Interviewer: The target is a putative phosphoglycerate mutase, with this sequence: MAEVHVCRHGQDEDNRDGLLNGRRDRPLTALGREQASEVALRLKNGGVSYDVILASPLQRAYETACAIGRALDLVVETDEELTERDFGILAGKPVADIRKYAGENVLQGDKVLYFLEVEGAETFDECFNRAARLLKRVDERFSGKRVLLVCHGDIGKMVQAVRKNITWRDALLLPYMSNTDIVEL

The starting minibinder is: MTPAERAEYEEAKGRADYVLRGKLEQFKNDGEISRQLSRLYRRLQRARNLEQVHAVMDELQQIVGY

Co-folded model of the target and the binder:
């Protein structure tokens, strides 16, 4: 089994603007690039090593991963299963619009109000299942290795749900991952 | 400030206002978060340029998610 750590990308333009991003592909902000450089330096200096970096192909995650890879002399590989949960009709909408579209079909996490079902959005069951498929491949390919996954808030919670053997609902209640936070699993 | 810069600032401030009001409602029963958001909202009201609006949004993200 691989040792898995999960990192959330640095701030992107949608984060800064209070917009739900999902699969929108906006660049990191200047602050986001600063955050990526800081986590990369912290990892380099802190003695935690990785054998593999896998990243979401969305540029906010990929760019964060590349900053870490340069610092650690590791090549970044992408994996489509690390892409953020599809937000459907809510993609690009202000975060304040969640209840307008989802009504009471929401779950209040630590700092995030999660919409559970809206038109076109990936459900958490679907997101959990692809996290499980991803982790199965990671364990097959990188057994005995330490793997850093660089991805997003919702998919990162689903990776935690699978690895901790808890429900996706319980995982959504776990502590919020700030930009460039890393969770060891 | 050019007309384009003013338009960008006004759009950003309007969106920030909408988002912050939503967060204030969302956390109205959490005294600590509500106090932090209220101070931040007053700072937004005083913002005069895009940089100040973005600083407010950066701090919002440190207090609450998304």
């Amino acid at each position: 089994m691989a040792e898995v750590h999960v990192c959330r990308h640095g701030q992107d333009e949608d984060n800064r603007d209070g917009l739900l991003n999902g699969r929108r592909d906006r660049p990191l902000t200047a602050l986001g690039r600063e955050q990526a450089s800081e986590v990369a330096l912290r990892l380099k200096n802190g003695g935690v090593s990785y054998d593999v970096i896998l990243a979401s192909p969305l540029q906010r995650a990929y760019e964060t991963a590349c900053a870490i890879g340069r610092a650690l002399d590791l090549v970044v590989e992408t994996d489509e299963e690390l892409t953020e949960r599809d937000f459907g009709i809510l993609a690009g909408k202000p975060v304040a619009d969640i209840r307008k579209y989802a009504g009471e079909n929401v779950l209040q996490g630590d700092k995030v109000l999660y919409f559970l079902e809206v038109e076109g959005a990936e459900t958490f069951d679907e997101c959990f299942n692809r996290a499980a498929r991803l982790l199965k491949r990671v364990d097959e390919r990188f057994s005995g290795k330490r793997v850093l996954l660089v991805c997003h808030g919702d998919i990162g919670k689903m990776v935690q749900a699978v690895r901790k053997n808890i429900t996706w609902r319980d995982a959504l209640l776990l502590p919020y991952m700030s930009n460039t936070d890393i969770v060891e699993l | 400030m050019t007309p384009a810069e003013r338009a960008e600032y006004e759009e950003a401030k309007g969106r920030a206002d909408y988002v912050l009001r939503g967060k204030l409602e969302q956390f109205k029963n959490d005294g600590e978060i509500s106090r932090q958001l209220s101070r931040l909202y007053r700072r937004l009201q005083r913002a005069r340029n895009l940089e100040q609006v973005h600083a407010v949004m950066d701090e919002l993200q440190q207090i609450v998610g998304y």

Designer: Every structure and binding outcome here is a computed prediction, not a measurement.

Interviewer: Is binding diminished in the binder variant with Val19→Ala and Gly22→Pro?

Designer: No, predicted binding is about the same, and the starting design remains our reference. Both positions lie in helix 1. Val19 only grazes target Gly18 and Pro94 through Ala96, and alanine gives that up, while proline brushes target Ala96 just as glycine does. There seems to be little contact to lose.

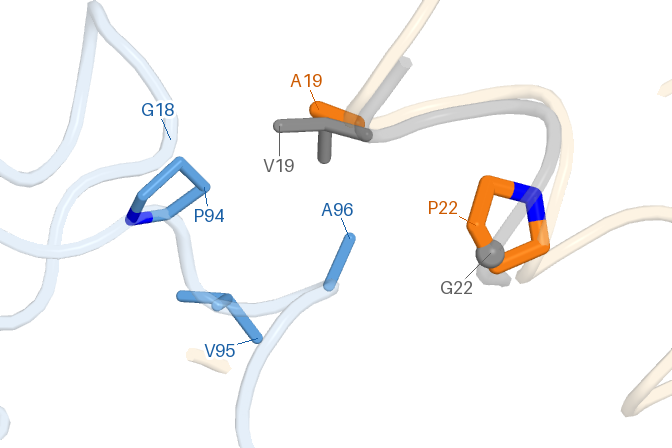
Val19→Ala and Gly22→Pro near target Gly18, Pro94, Val95 and Ala96, with old side chains gray, new ones orange and target residues blue. Here and below, any dashes link polar atoms that lie close in one sampled model; the text goes by what most predictions agree on, which may be fewer bonds.

Interviewer: I only have budget for variants that improve binding. Does Met57→Ile with Ile63→Val qualify?

Designer: It doesn't; predicted binding falls sharply. In helix 3 of the reference, Met57 skims target Arg16 through Gly18, and the Ile63 backbone hydrogen-bonds to target Lys111. The variant has no reliable placement on the target, and those modest contacts don't explain so large a loss.

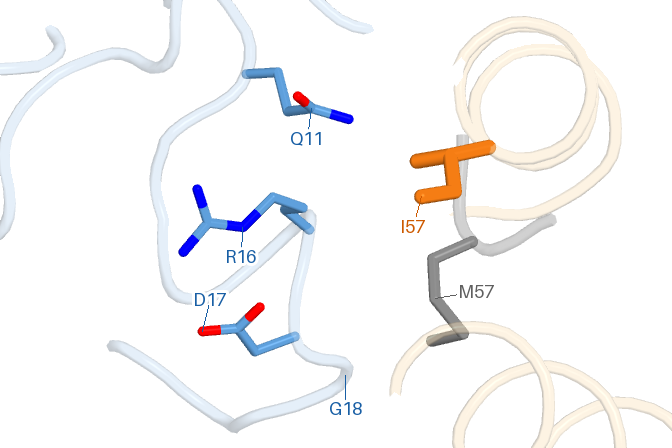
Met57→Ile beside target Gln11, Arg16, Asp17 and Gly18.

Interviewer: Can you tell me whether Arg15→Trp with Val64→Arg damages the interface?

Designer: Yes, modelled binding suffers badly. Arg15, in helix 1, forms a salt bridge with target Asp17 and rests against target Leu19. Val64, in the binder's tail, lies at the edge of target Lys111. Tryptophan cannot keep the charge pair, and the new arginine may repel the lysine, but the variant's position is too uncertain to confirm either cause.

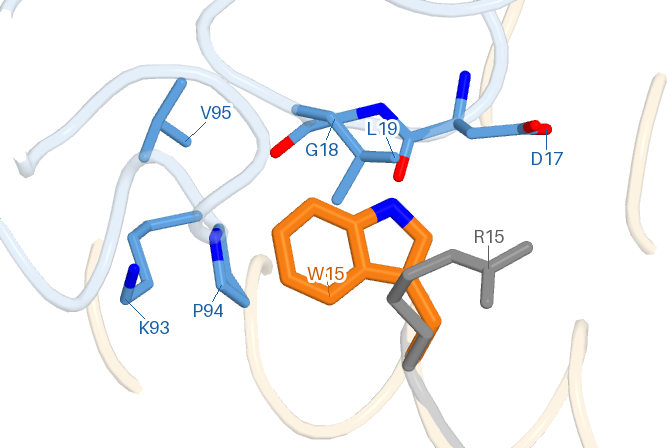
Arg15→Trp, laid onto the reference pose, near target Asp17, Leu19 and Pro94.

Interviewer: Do Gly65→Gln and Tyr66→Val diminish binding?

Designer: Yes, the prediction is far weaker. At the tip of the reference's tail, Gly65 makes a backbone-to-backbone hydrogen bond with target Lys111, and Tyr66 lies against target Leu20, Val95 and Val112. No dependable bound arrangement emerges for the variant. Valine probably cannot span that hydrophobic surface as a ring does, and glutamine may crowd the tail.

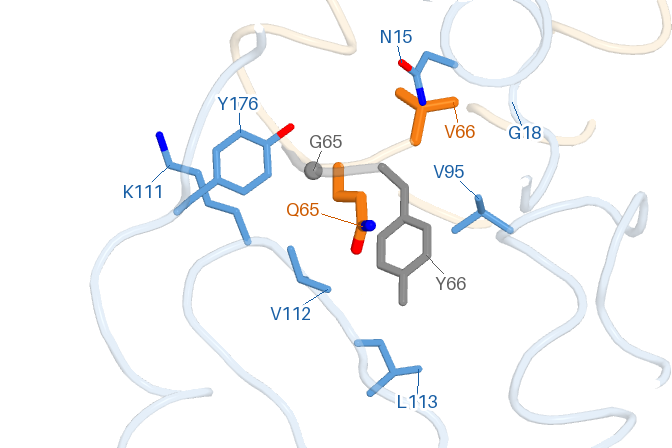
Gly65→Gln and Tyr66→Val among target Val95, Lys111, Val112 and Tyr176.

Interviewer: Does Gln26→Leu with Gly65→Ser earn a place in my budget?

Designer: It does; predicted binding goes up, and this becomes the reference. In helix 1, position 26 trades a hydrogen bond with target Gln108 for hydrophobic contact with target Leu113. Ser65 keeps the backbone bond to target Lys111, while touching and hydrogen-bonding to target Tyr176.

Next door, Tyr66 gains contact with target Tyr114 and a hydrogen bond to target Arg85, although binder Gln61 and Ile63 lose bonds to target Gln11 and Lys111. Either substitution could be responsible for the net gain.

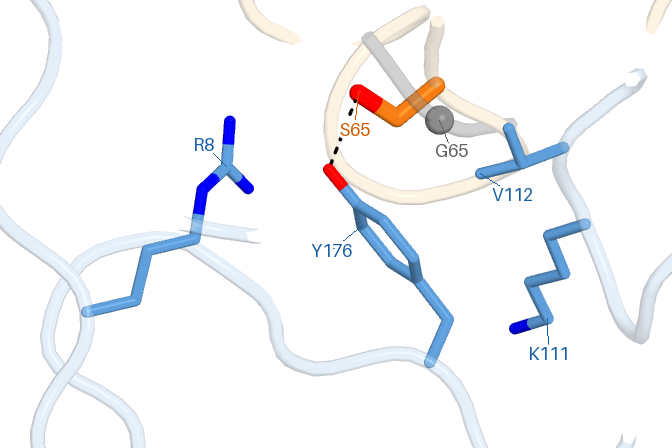
Gly65→Ser with target Arg8, Lys111, Val112 and Tyr176.

Interviewer: Would Leu26→Trp with Tyr66→Phe damage that interface?

Designer: Yes, binding is expected to suffer greatly. In the reference, Tyr66 nestles among target Leu20, Phe87 and Val112 through Phe115, hydrogen-bonding to target Arg85 and Asp154. Phenylalanine has no hydroxyl to offer those polar partners, and tryptophan may be too bulky beside target Leu113. Both are inferences, since the variant cannot be placed with confidence.

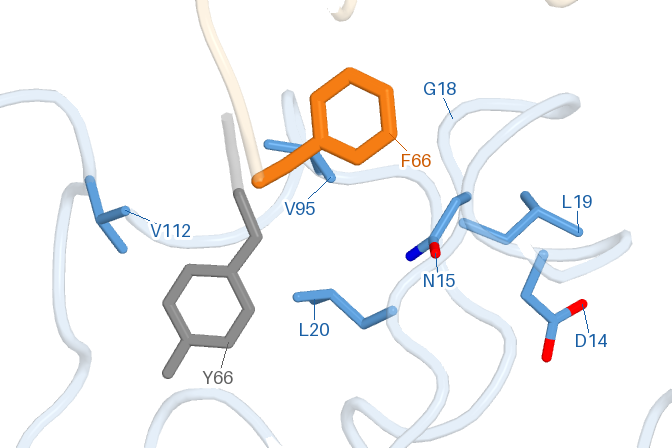
Tyr66→Phe near target Asn15, Gly18, Leu20, Val95 and Val112.

Interviewer: Is binding diminished with His54→Asp and Ser65→Ile?

Designer: Yes, severely in the prediction, which leaves the bound geometry unresolved. His54, in helix 3, leans on target Arg16, where an aspartate might seem welcome. Isoleucine, however, puts a branched hydrocarbon in place of the small serine that bonds to target Tyr176. That is a plausible cost, though the aspartate could also contribute.

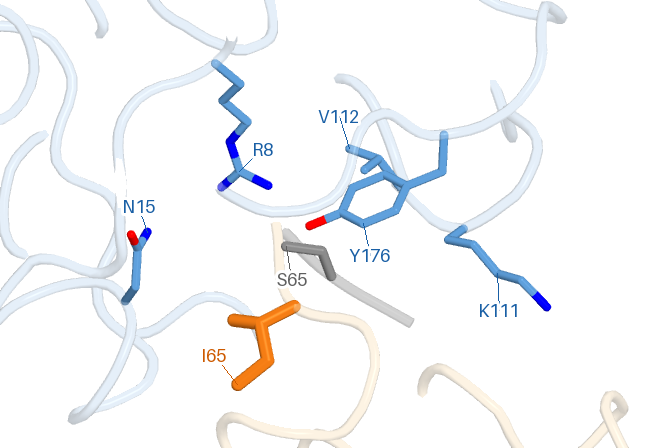
Ser65→Ile near target Arg8, Lys111 and Tyr176.

Interviewer: Does Gly22→Phe with Gly31→Pro qualify as an improvement?

Designer: It qualifies; computed binding rises, and both substitutions enter the reference. Where glycine hardly reaches target Ala96, Phe22 extends from helix 1 to cover target Val95, Ala96 and Leu113, a nonpolar patch well suited to a ring. Binder Tyr66 loses its bond to target Arg85. Position 31, in helix 2, has no lasting target contact before or after, so phenylalanine is the likelier contributor, though proline could act through the fold.

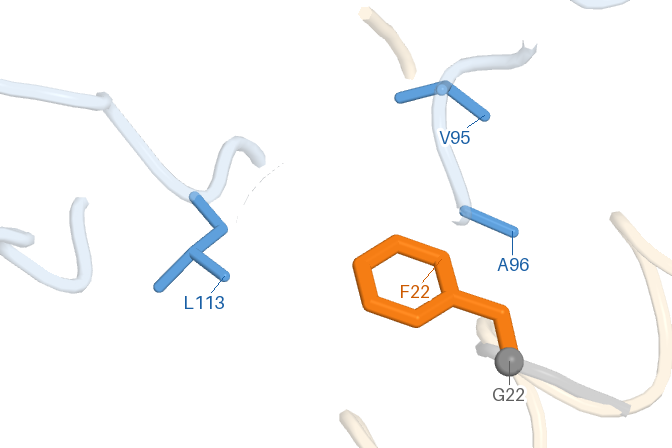
Gly22→Phe beside target Val95, Ala96 and Leu113.

Interviewer: Can you say whether Phe22→Asp with Tyr66→Ile harms the interface?

Designer: Yes, predicted binding suffers heavily. Asp22 keeps target Ala96 but loses Val95 and Leu113. Ile66 meets only target Gly18, giving up the tyrosine's pocket and its bond to target Asp154. Binder Ser65 also loses its bond to target Tyr176. Removing both rings probably uncovers hydrophobic surface, which a charged aspartate is poorly suited to bury.

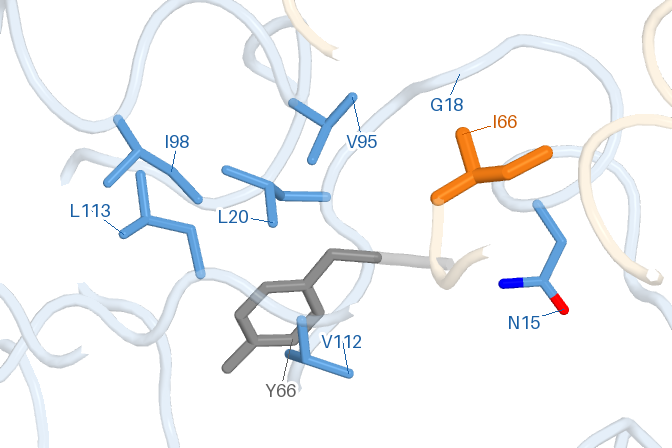
Tyr66→Ile with target Gly18, Leu20, Ile98 and Val112.

Interviewer: Is the variant with Ser65→Thr and Tyr66→Phe any weaker?

Designer: Yes, it is predicted to be much weaker. Thr65 keeps the backbone bond to target Lys111, and its other hydrogen bond goes to target Arg8 instead of Tyr176. Phe66 sits outside the pocket, against target Asn15, Gly18 and Val95, with no bond to target Asp154. This suggests that the tyrosine hydroxyl helps seat the ring, although threonine's extra methyl might also redirect the tail.

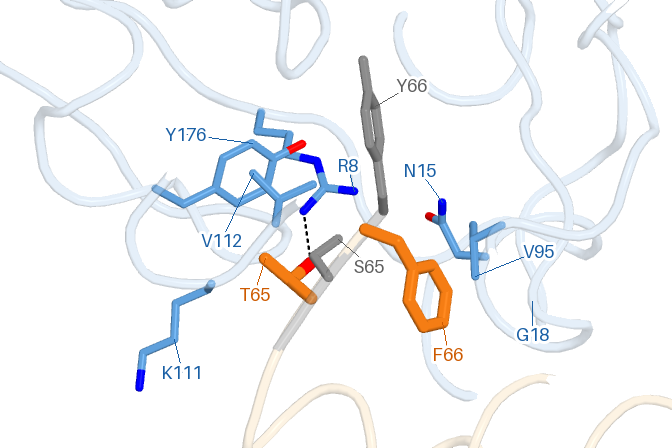
Ser65→Thr and Tyr66→Phe among target Arg8, Asn15, Gly18, Val95 and Tyr176.

Interviewer: Should my budget stretch to Ile63→Asp with Ser65→Gln?

Designer: No; modelled binding drops steeply, with no trustworthy fit to the target. Ile63 only brushes target Lys111, so aspartate might act by unsettling the end of helix 3. Glutamine can form hydrogen bonds, but may be too long for serine's place by target Lys111 and Tyr176.

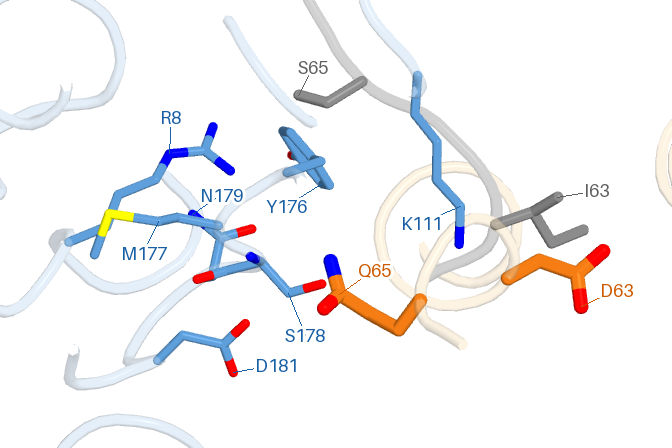
Ile63→Asp and Ser65→Gln, laid onto the reference pose, near target Arg8, Lys111, Tyr176 and Asn179.

Interviewer: Do Tyr18→Asn and Ile33→Ala damage the interface?

Designer: Yes, the predicted loss is large, and the binder's placement becomes uncertain. Tyr18, in helix 1, covers target Pro94 and Ala96 and hydrogen-bonds to target Asp97. Asparagine is probably too short to do both jobs. Ile33, in helix 2, makes no consistent target contact, but trimming it could loosen the binder's own packing.

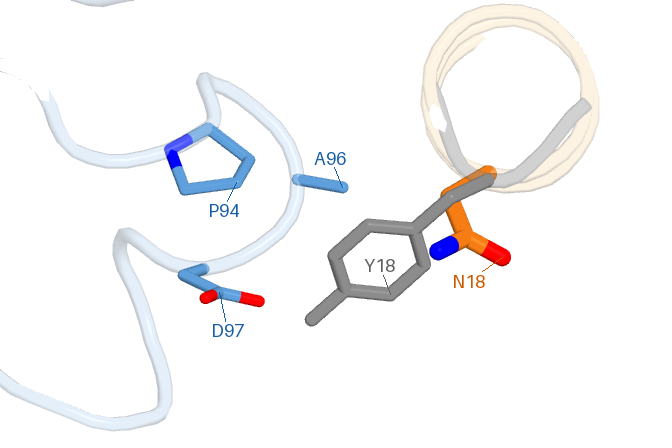
Tyr18→Asn beside target Pro94, Ala96 and Asp97.

Interviewer: Is binding diminished by Tyr18→Glu with Phe27→Tyr?

Designer: Yes, predicted binding is diminished. Glu18 scarcely reaches target Pro94 and Ala96 and loses the bond to target Asp97, whose negative charge may repel it. Further along helix 1, Tyr27 retains phenylalanine's contact with target Lys111 and adds hydrogen bonds to target Gln108 and the backbone of target Lys111 and Val112. Those additions apparently don't make up for the lost ring.

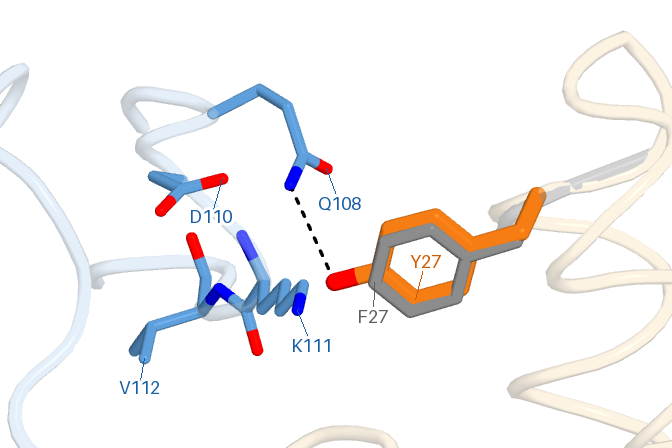
Phe27→Tyr with target Gln108, Asp110, Lys111 and Val112.

Interviewer: Is Lys23→Arg with Asp58→Ser worth paying for?

Designer: It isn't; computed binding goes far down. Lys23, in helix 1, grazes target Val95, and arginine adds only a glancing touch on target Lys111. In helix 3, Ser58 preserves aspartate's hydrogen bond to target Gln11 but loses contact with target Leu31. Losing the negative charge may matter, since the contacts alone hardly explain such a drop.

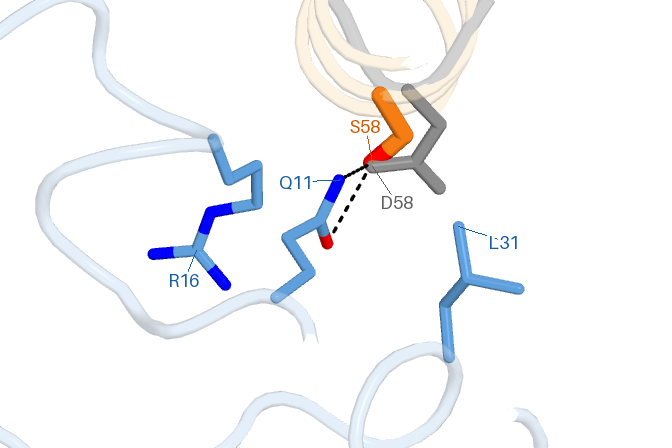
Asp58→Ser near target Gln11, Arg16 and Leu31.

Interviewer: Would Arg15→Ile with His54→Met hurt the interface?

Designer: Yes, binding is predicted to suffer severely, and no convincing complex emerges. In this reference, Arg15 hydrogen-bonds to the backbone of target Asp17 and touches target Leu19, while His54 meets target Arg16. Hydrophobic replacements probably suit this largely polar stretch poorly, and isoleucine's side chain cannot supply that bond.

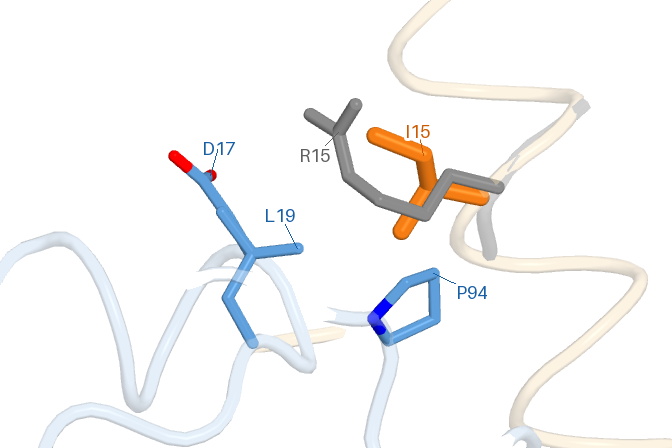
Arg15→Ile, laid onto the reference pose, beside target Asp17, Leu19 and Pro94.

Interviewer: Is binding diminished in the variant with Lys23→Tyr and Gln61→Val?

Designer: No, predicted binding is enhanced, making this the reference. Tyr23 settles against target Val95, which lysine only grazes, plausibly extending helix 1's hydrophobic cover. In helix 3, Val61 keeps glutamine's contact with target Asn15. Binder Phe27 gains contact with target Asp110 and the Tyr66 backbone bonds to target Arg8, while the Ser65 side chain loses its bond to target Tyr176. The credit cannot be divided between the substitutions.

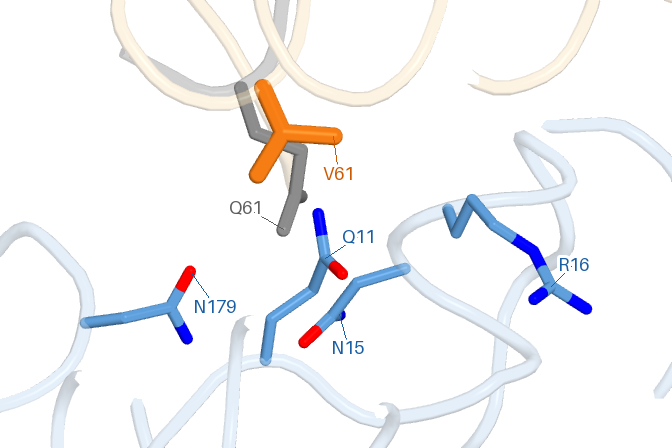
Gln61→Val among target Gln11, Asn15, Arg16 and Asn179.

Interviewer: Which design is best overall?

Designer: That last variant, which carries Gly22→Phe, Lys23→Tyr, Gln26→Leu, Gly31→Pro, Gln61→Val and Gly65→Ser. It is predicted to bind far better than the starting design, and its interface is modelled with confidence.

Its sequence is: MTPAERAEYEEAKGRADYVLRFYLELFKNDPEISRQLSRLYRRLQRARNLEQVHAVMDELVQIVSY

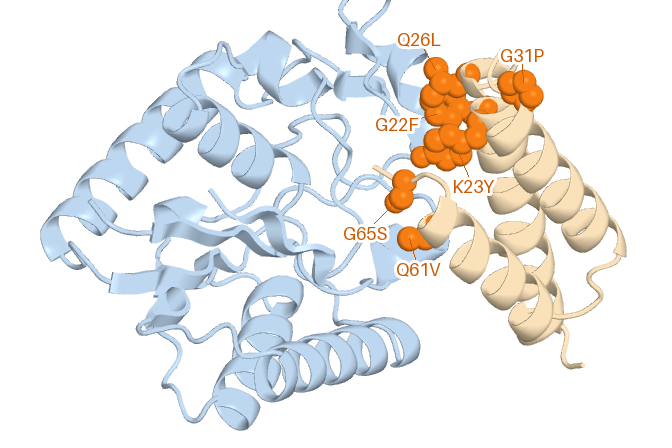
The whole final complex, with the target pale blue, the binder pale orange and side chains that differ from the start as orange spheres.

Interviewer: What does this target want from a binder?

Designer: The substitutions come in pairs, so individual preferences are inferred. The predictions favor an aromatic and hydrophobic face on helix 1, with Tyr18, Phe22, Tyr23 and Leu26 covering target Pro94 through Ala96 and Leu113. They also favor tyrosine at binder position 66, its ring in the pocket lined by target Leu20, Phe87 and Phe115 and its hydroxyl available to target Asp154. Beside it, position 65 fares best with a small residue such as serine.

Around those anchors, they favor keeping the polar Arg15, His54 and Asp58 opposite target Asp17, Arg16 and Gln11, respectively, while valine is accommodated at binder position 61. They argue against acidic replacements for the binder's rings at 18 and 22, anything larger than serine at 65, hydrophobic replacements for Arg15, and exchanging Tyr66, even for phenylalanine.